Sequential Mutation of a Nanobody Against a Bacterial Four Helix Bundle Protein

The starting design is a nanobody of 120 residues, placed against the helices of a four helix bundle protein from Bacteria. The sequence used for the target may be one domain of a longer protein. All structures and all changes in binding described here are computed, not measured, and whether any of these designs binds in reality is unknown. Residues are numbered sequentially along each chain.

Target sequence: MQEERRSISSYRDLVVWNAAVDLAVNCYDITTRFPAHELYGMTSQIRRSSTSIAANIAEGHGRESTGAFIQFLRIAQGSLKELETHMVISGRVGLIGQQEMDDILMKASHIGKMLRSMTRSLQRRTS

Starting nanobody sequence: QVQLVESGGGLVQAGGSLRLSCAASGSDISVAYWGWYRQAPGKQREVVATSLVSGSTKYADSVKGRFTISRDNDKNTVDLQMNNLKPEDTADYYCRAIVFTPGPGLQDYWGQGTQVTVSS

Folding the sequences together gives this model.
């Protein structure tokens, strides 16, 4: 079934937003296997930082100014770096395996490239 | 507050087809993950097909090539087109949704199931 898509006026049409939501789902799945004593520790930190990436992209897209959008994309980049740090720590303390860590870091790197590319594109539109 | 409603199950002869549907109730929700699962009597529940919001899909080996998952993000629905059905596909089928909400984050929901019976 083919469905007519709306123009890129919705944050849900952004490739980077969709990738960020996918990453958050992957992190949700990985952290379901963490021990209960991590519920308010690393589980909470990973889930918060991963969902914040998509949330800040959406918030920025909803702003009327390009400068505000850029600011929220930079906040999303910060959340991405926080998530990467939690993943490295989780790998070093044995909460996740090397393959799981590498897979998440690869997806995060791809999102980071998209955020930087979008920020540069928006900066060229402002003088 | 999100409710999942499955439909489309029933009795079908081997070689036939069915289309299962699942709809998520609620406004302004974003379904980050759709999954179809099945449980045959006396068996553990198994994943059949999944769809991420990006369009990435995965299938169990036993159904690959015969089943197709598709989603409609505007209607918040997911379908499972099941072709060339076999008696071993007989099971209760469940839809699952992980819904993204900026405040509470990801929330996990399950449907109540729909029965599929494939007769020989």

All three binding loops of the nanobody take part in the modelled interface. In the first loop, the backbone of I29 hydrogen bonds to R12 of the target, and Y33 lies against V25. In the second, L52 rests on D22 and V25, V53 covers V21, and S54 hydrogen bonds to D22 through both its backbone and its side chain. In the third, I98 meets Y28, F100 sits among W17, T51, A54 and A55, and L106 contacts A24, Y28 and T51. The target thus offers a largely apolar helical surface with a few charged residues, notably R12 and D22. This design is the first parent, and each variant is compared with the parent of its moment.

The first variant carries L to I at position 52 and F to V at position 100. It is likely a much poorer binder than the parent, which is kept. In the parent, L52 lies on the target's D22 and V25, while F100 fills the space by W17, T51, A54 and A55. The model finds no dependable placement for either new residue. Valine is smaller than phenylalanine and has no aromatic ring, so it probably covers W17 and the alanines less well, though the share of each mutation is unknown.

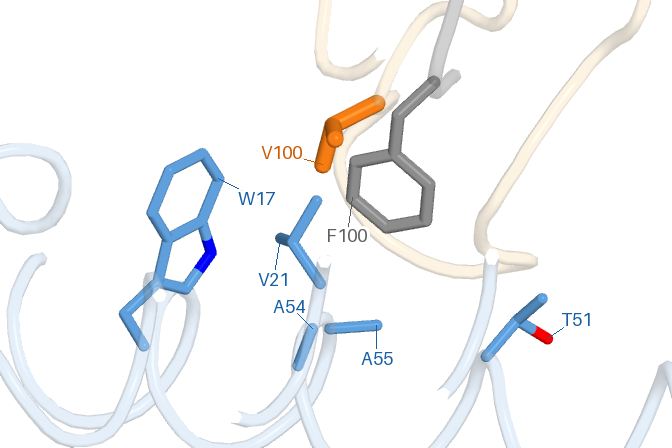
F to V at position 100 of the binder, with the old side chain in gray, the new one in orange and target residues W17, V21, T51, A54 and A55 in blue. In every panel, a dashed line is a polar contact in that particular model; the text goes by what most predictions agree on, which may be fewer bonds.

The next variant combines D to I at position 28 with D to L at position 108. Carrying both, the binder is predicted to be severely impaired in binding in relation to the parent, which stays in place. Both aspartates sit at the margin of the interface, D28 near the target's R12 and D108 near Y28, with only slight contact. Isoleucine gives up a negative charge close to R12, which may matter, but such light contacts do not really explain so large a predicted loss.

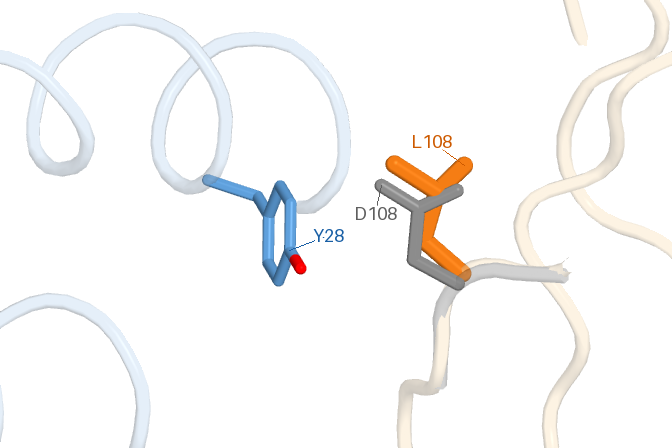
D to L at position 108 of the binder, laid onto the earlier design's pose, near Y28 of the target.

Three mutations follow together: I to V at position 29, S to D at position 54 and I to L at position 98. Versus the parent, this variant is predicted to bind far more weakly, and the parent is unchanged. I29 and I98 are exchanged for similar apolar residues. S54 is a different matter, since it hydrogen bonds to the target's D22 and its replacement is negatively charged. Two like charges side by side would be expected to repel, a plausible reason for the result, though the three mutations are not separated.

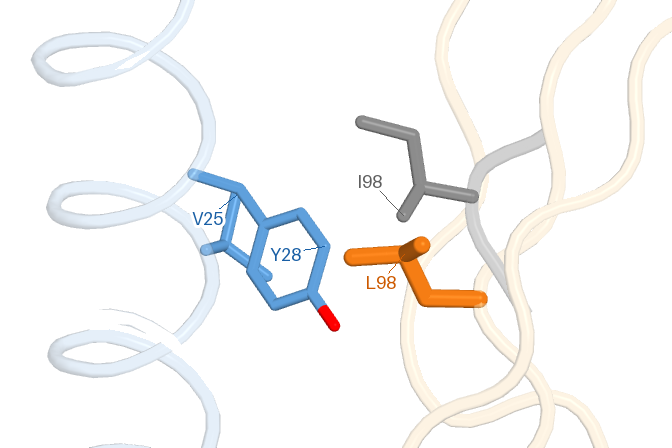
I to L at position 98 of the binder, near V25 and Y28 of the target.

Another variant has I to P at position 29, L to M at position 52 and D to H at position 108. Following these mutations, the binder is predicted to bind the target more weakly, and the parent is retained. I29 holds R12 through its backbone, L52 lies on D22 and V25, and D108 only grazes Y28. None of the replacements is placed reliably. Proline has less capacity for backbone hydrogen bonding than isoleucine, so the contact with R12 may be what suffers.

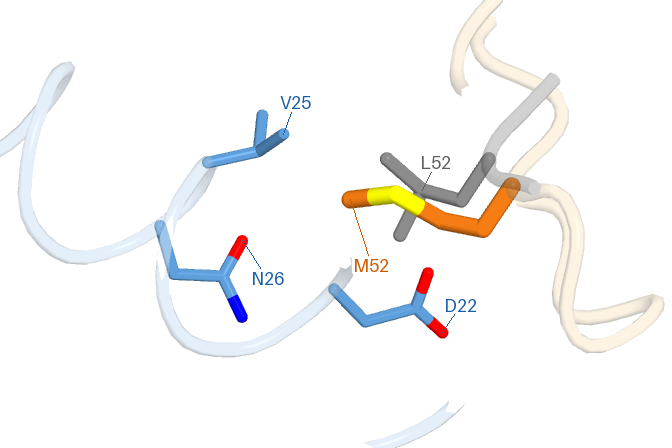
L to M at position 52 of the binder, near D22, V25 and N26 of the target.

Next come S to Y at position 54, G to T at position 105 and L to I at position 106. This variant is predicted to bind the target much more loosely, so the parent remains. S54 is small and hydrogen bonds to D22, G105 lies at the edge of T51, and L106 fills a patch formed by A24, Y28 and T51. Tyrosine is far bulkier than serine and probably does not fit so close to D22, although the other two mutations may contribute.

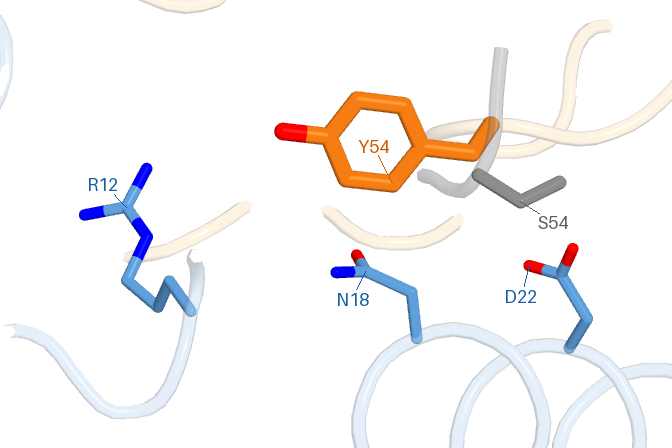
S to Y at position 54 of the binder, near R12, N18 and D22 of the target.

The second loop then receives V to R at position 53 and S to R at position 54, together with D to L at position 108. The result is likely a much poorer binder than the parent, which is not replaced. V53 makes an apolar contact with the target's V21, and S54 hydrogen bonds to D22. Arginine might seem a natural partner for the negative D22, yet the model finds no settled interface. A long, charged side chain is probably a poor substitute for valine against V21.

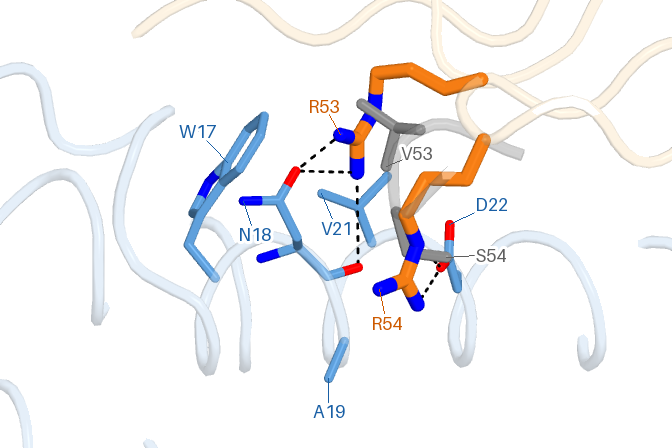
V to R at position 53 and S to R at position 54 of the binder, near W17, N18, A19, V21 and D22 of the target.

A further variant bears S to H at position 30, L to G at position 52 and S to L at position 54. With these, the binder is predicted to be strongly impaired in binding in relation to the parent, which is kept. S30 touches R12 and W17 only lightly, whereas L52 and S54 both engage D22. Leucine has no hydroxyl group, so the side-chain hydrogen bond from position 54 cannot form, which may account for part of the loss.

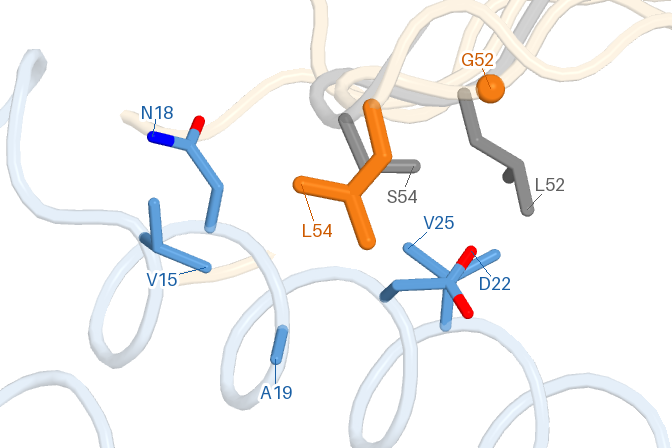
S to L at position 54 and L to G at position 52 of the binder, near V15, N18, A19, D22 and V25 of the target.

The following variant pairs L to S at position 52 with V to A at position 53. Versus the parent, it is predicted to bind more tightly, and it becomes the new parent. L52 had lain on D22 and V25; S52 instead hydrogen bonds to D22. A53 keeps the contact with V21, and its backbone now hydrogen bonds to D22 as well. Elsewhere, S30 settles on R12, R96 forms a salt bridge with D29, and I98 reaches V25. A small polar side chain probably suits the acidic D22 better than leucine does, but the two mutations are not tested apart.

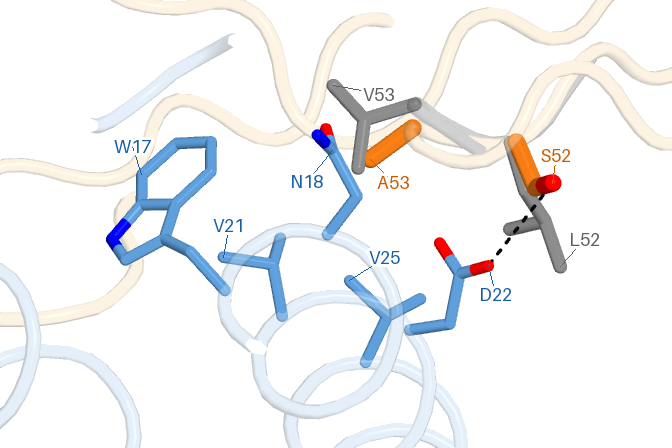
V to A at position 53 and L to S at position 52 of the binder, near W17, N18, V21, D22 and V25 of the target.

On this new parent, D to E at position 28, S to D at position 30 and A to R at position 53 are introduced. Following them, the binder is predicted to bind the target far more weakly, and the parent stands. In it, D28 forms a salt bridge with R12, S30 lies on R12, and A53 covers V21 while its backbone bonds to D22. Glutamate keeps the charge of D28, and D30 adds another negative charge near R12, so charge alone does not explain the result. The bulk of R53 in place of a small alanine is a likelier cause.

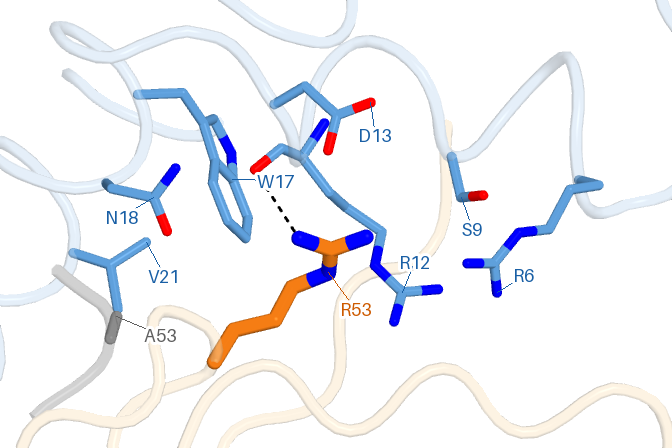
A to R at position 53 of the binder, near R6, S9, R12, D13, W17, N18 and V21 of the target.

Two first-loop mutations come next, S to W at position 30 and A to V at position 32. The variant is predicted to bind the target much more loosely, and the parent is held. S30 is a small residue resting on R12, and A32 only skims V21, D22 and V25. Neither replacement has a trustworthy position in the model. Tryptophan is much larger than serine and may simply not fit beside R12, whereas the step from alanine to valine is modest.

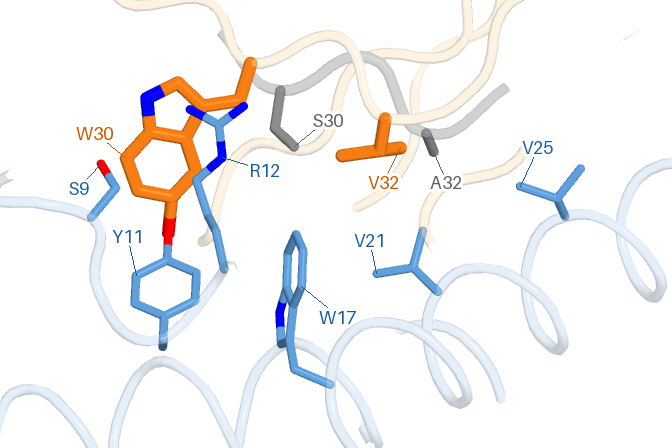
S to W at position 30 and A to V at position 32 of the binder, near S9, Y11, R12, W17, V21 and V25 of the target.

The variant with I to V at position 29, S to Y at position 30 and F to H at position 100 is likely a much poorer binder than the parent, which is again kept. I29 holds R12 by its backbone, S30 rests on the same residue, and F100 lies against W17, A54 and A55. Histidine is aromatic but more polar than phenylalanine, so it probably suits this apolar patch less well. Tyrosine at position 30 also adds bulk, and the effects cannot be told apart.

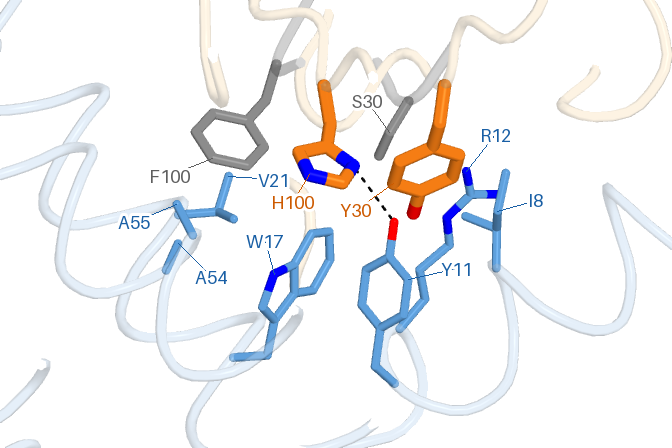
F to H at position 100 and S to Y at position 30 of the binder, near I8, Y11, R12, W17, V21, A54 and A55 of the target.

S to D at position 52, R to I at position 96 and L to I at position 106 are then combined. Carrying them, the binder is predicted to be severely impaired in binding in relation to the parent, which does not change. S52 hydrogen bonds to D22, R96 pairs with D29, and L106 covers A24, V25, Y28 and T51. The charges offer a plausible reason: D52 sets a negative group near D22, and I96 cannot form a salt bridge with D29.

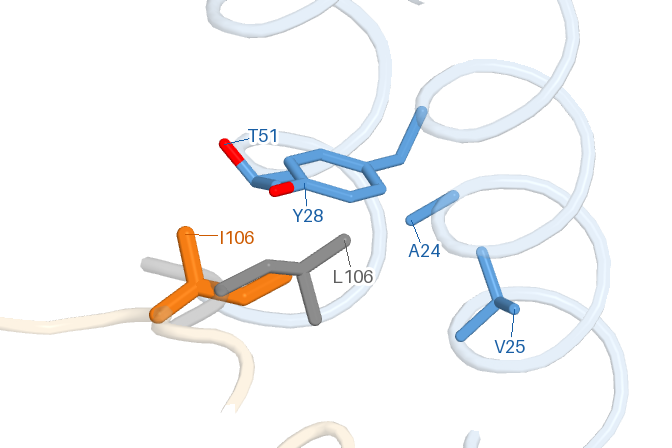
L to I at position 106 of the binder, laid onto the earlier design's pose, near A24, V25, Y28 and T51 of the target.

The next variant contains S to G at position 30, A to V at position 32 and P to L at position 102. Versus the parent, it is predicted to bind more tightly, and it takes over as parent. G30 keeps only a faint contact with R12, and the backbone bond from I29 to R12 is lost. In return, V32 lies firmly on W17 and V21, and L102 grazes Y11, A55 and A58. The larger apolar side chain at position 32 probably helps on this apolar surface. Since V32 also occurs in the failed pairing with W30, the tryptophan is the likelier fault there.

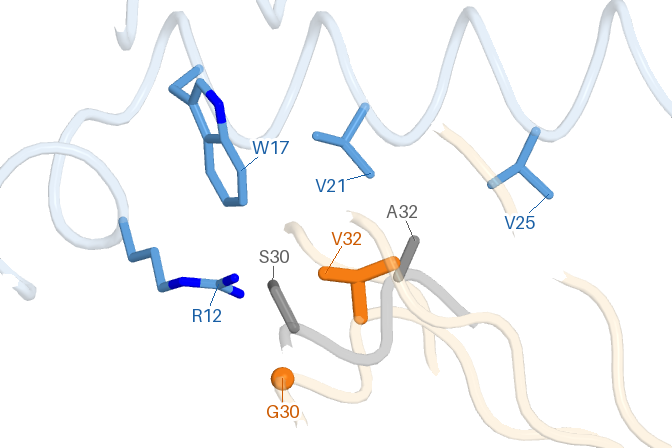
A to V at position 32 and S to G at position 30 of the binder, near R12, W17, V21 and V25 of the target.

V to A at position 31, G to D at position 103 and Q to P at position 107 follow. With these mutations, the binder is predicted to bind the target more strongly, and it becomes the parent. None of the three positions has a steady contact with the target, before or after. The gains lie at their neighbors: the backbone of G30 now hydrogen bonds to R12, and P104 rests on T51 and A55. Any benefit is therefore presumably indirect, and the contacts do not show which mutation brings it.

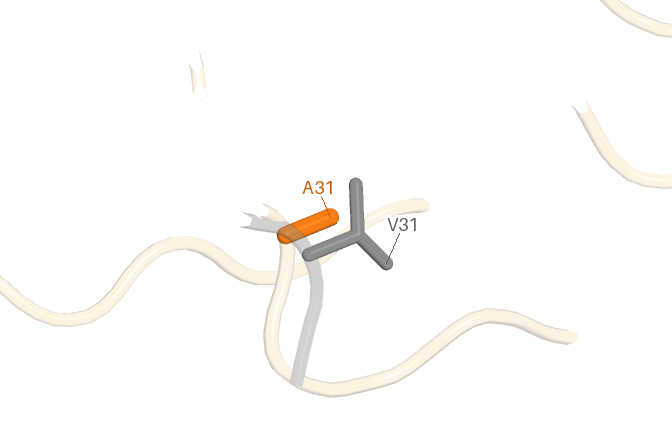
V to A at position 31 of the binder, with no target residue close enough to be drawn.

A variant with Y to L at position 33, S to F at position 52 and L to I at position 106 is predicted to bind the target much more loosely, and the parent persists. Y33 lies on V25, S52 hydrogen bonds to D22, and L106 covers A24, V25, Y28 and T51. Phenylalanine is bulky and has no polar group in its side chain, so it cannot replace the bond from S52 to D22, a likely part of the loss.

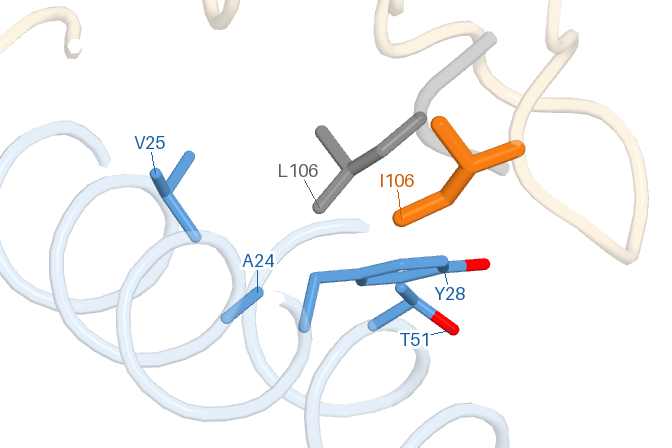
L to I at position 106 of the binder, near A24, V25, Y28 and T51 of the target.

The last variant joins A to R at position 53, S to T at position 54 and P to K at position 104. It is likely a much poorer binder than the parent, which is retained. A53 covers N18 and V21, S54 hydrogen bonds to D22, and P104 rests on T51 and A55. Threonine keeps the hydroxyl group of serine, so the two long, positively charged side chains are the more probable cause, though this remains an inference.

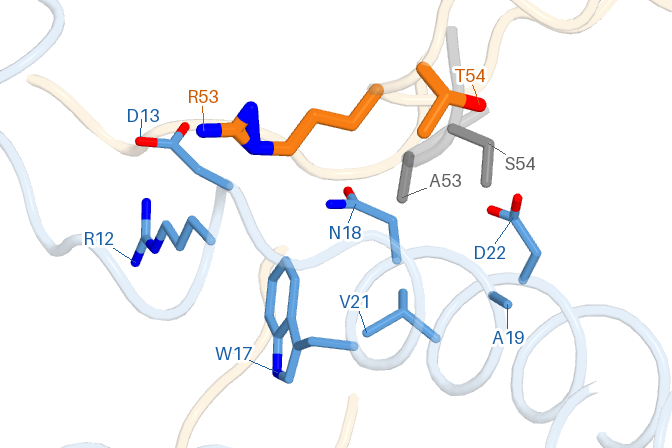
A to R at position 53 and S to T at position 54 of the binder, near R12, D13, W17, N18, A19, V21 and D22 of the target.

The overall best is therefore the variant that introduced A31, D103 and P107, which also carries G30, V32, S52, A53 and L102. It is predicted to bind far better than the starting design, and its modelled interface is a confident one.

Final nanobody sequence: QVQLVESGGGLVQAGGSLRLSCAASGSDIGAVYWGWYRQAPGKQREVVATSSASGSTKYADSVKGRFTISRDNDKNTVDLQMNNLKPEDTADYYCRAIVFTLDPGLPDYWGQGTQVTVSS

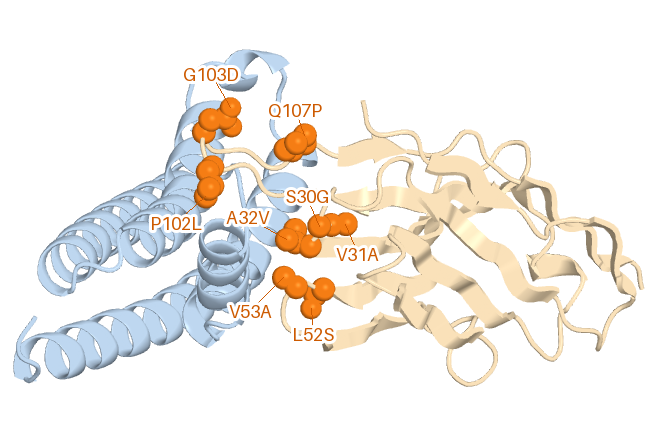
The whole final complex, with the target in pale blue, the binder in pale orange and the side chains that differ from the start as orange spheres.

Taken together, the predictions favor a binder that keeps small residues around the target's D22. Serine at position 52 and alanine at position 53 arrive together in an improved variant, and serine at position 54 is never replaced with success. Arginine at position 53 fails in each of its three trials, always in company. Near R12, the predictions favor glycine at position 30, while histidine, aspartate, tryptophan and tyrosine all appear in weaker variants. Valine at position 32 suits W17 and V21 when glycine is at position 30.

The apolar patch appears to want phenylalanine at position 100, leucine at position 106, isoleucine at position 98, tyrosine at position 33 and proline at position 104, since every variant that changes one of them is predicted to be weaker. R96 is best kept for its salt bridge with D29. What the predictions advise against is bulk or added negative charge beside D22, and long charged side chains against V21. Most of these lessons come from mutations made in groups, so they are better treated as leads for single changes than as settled rules.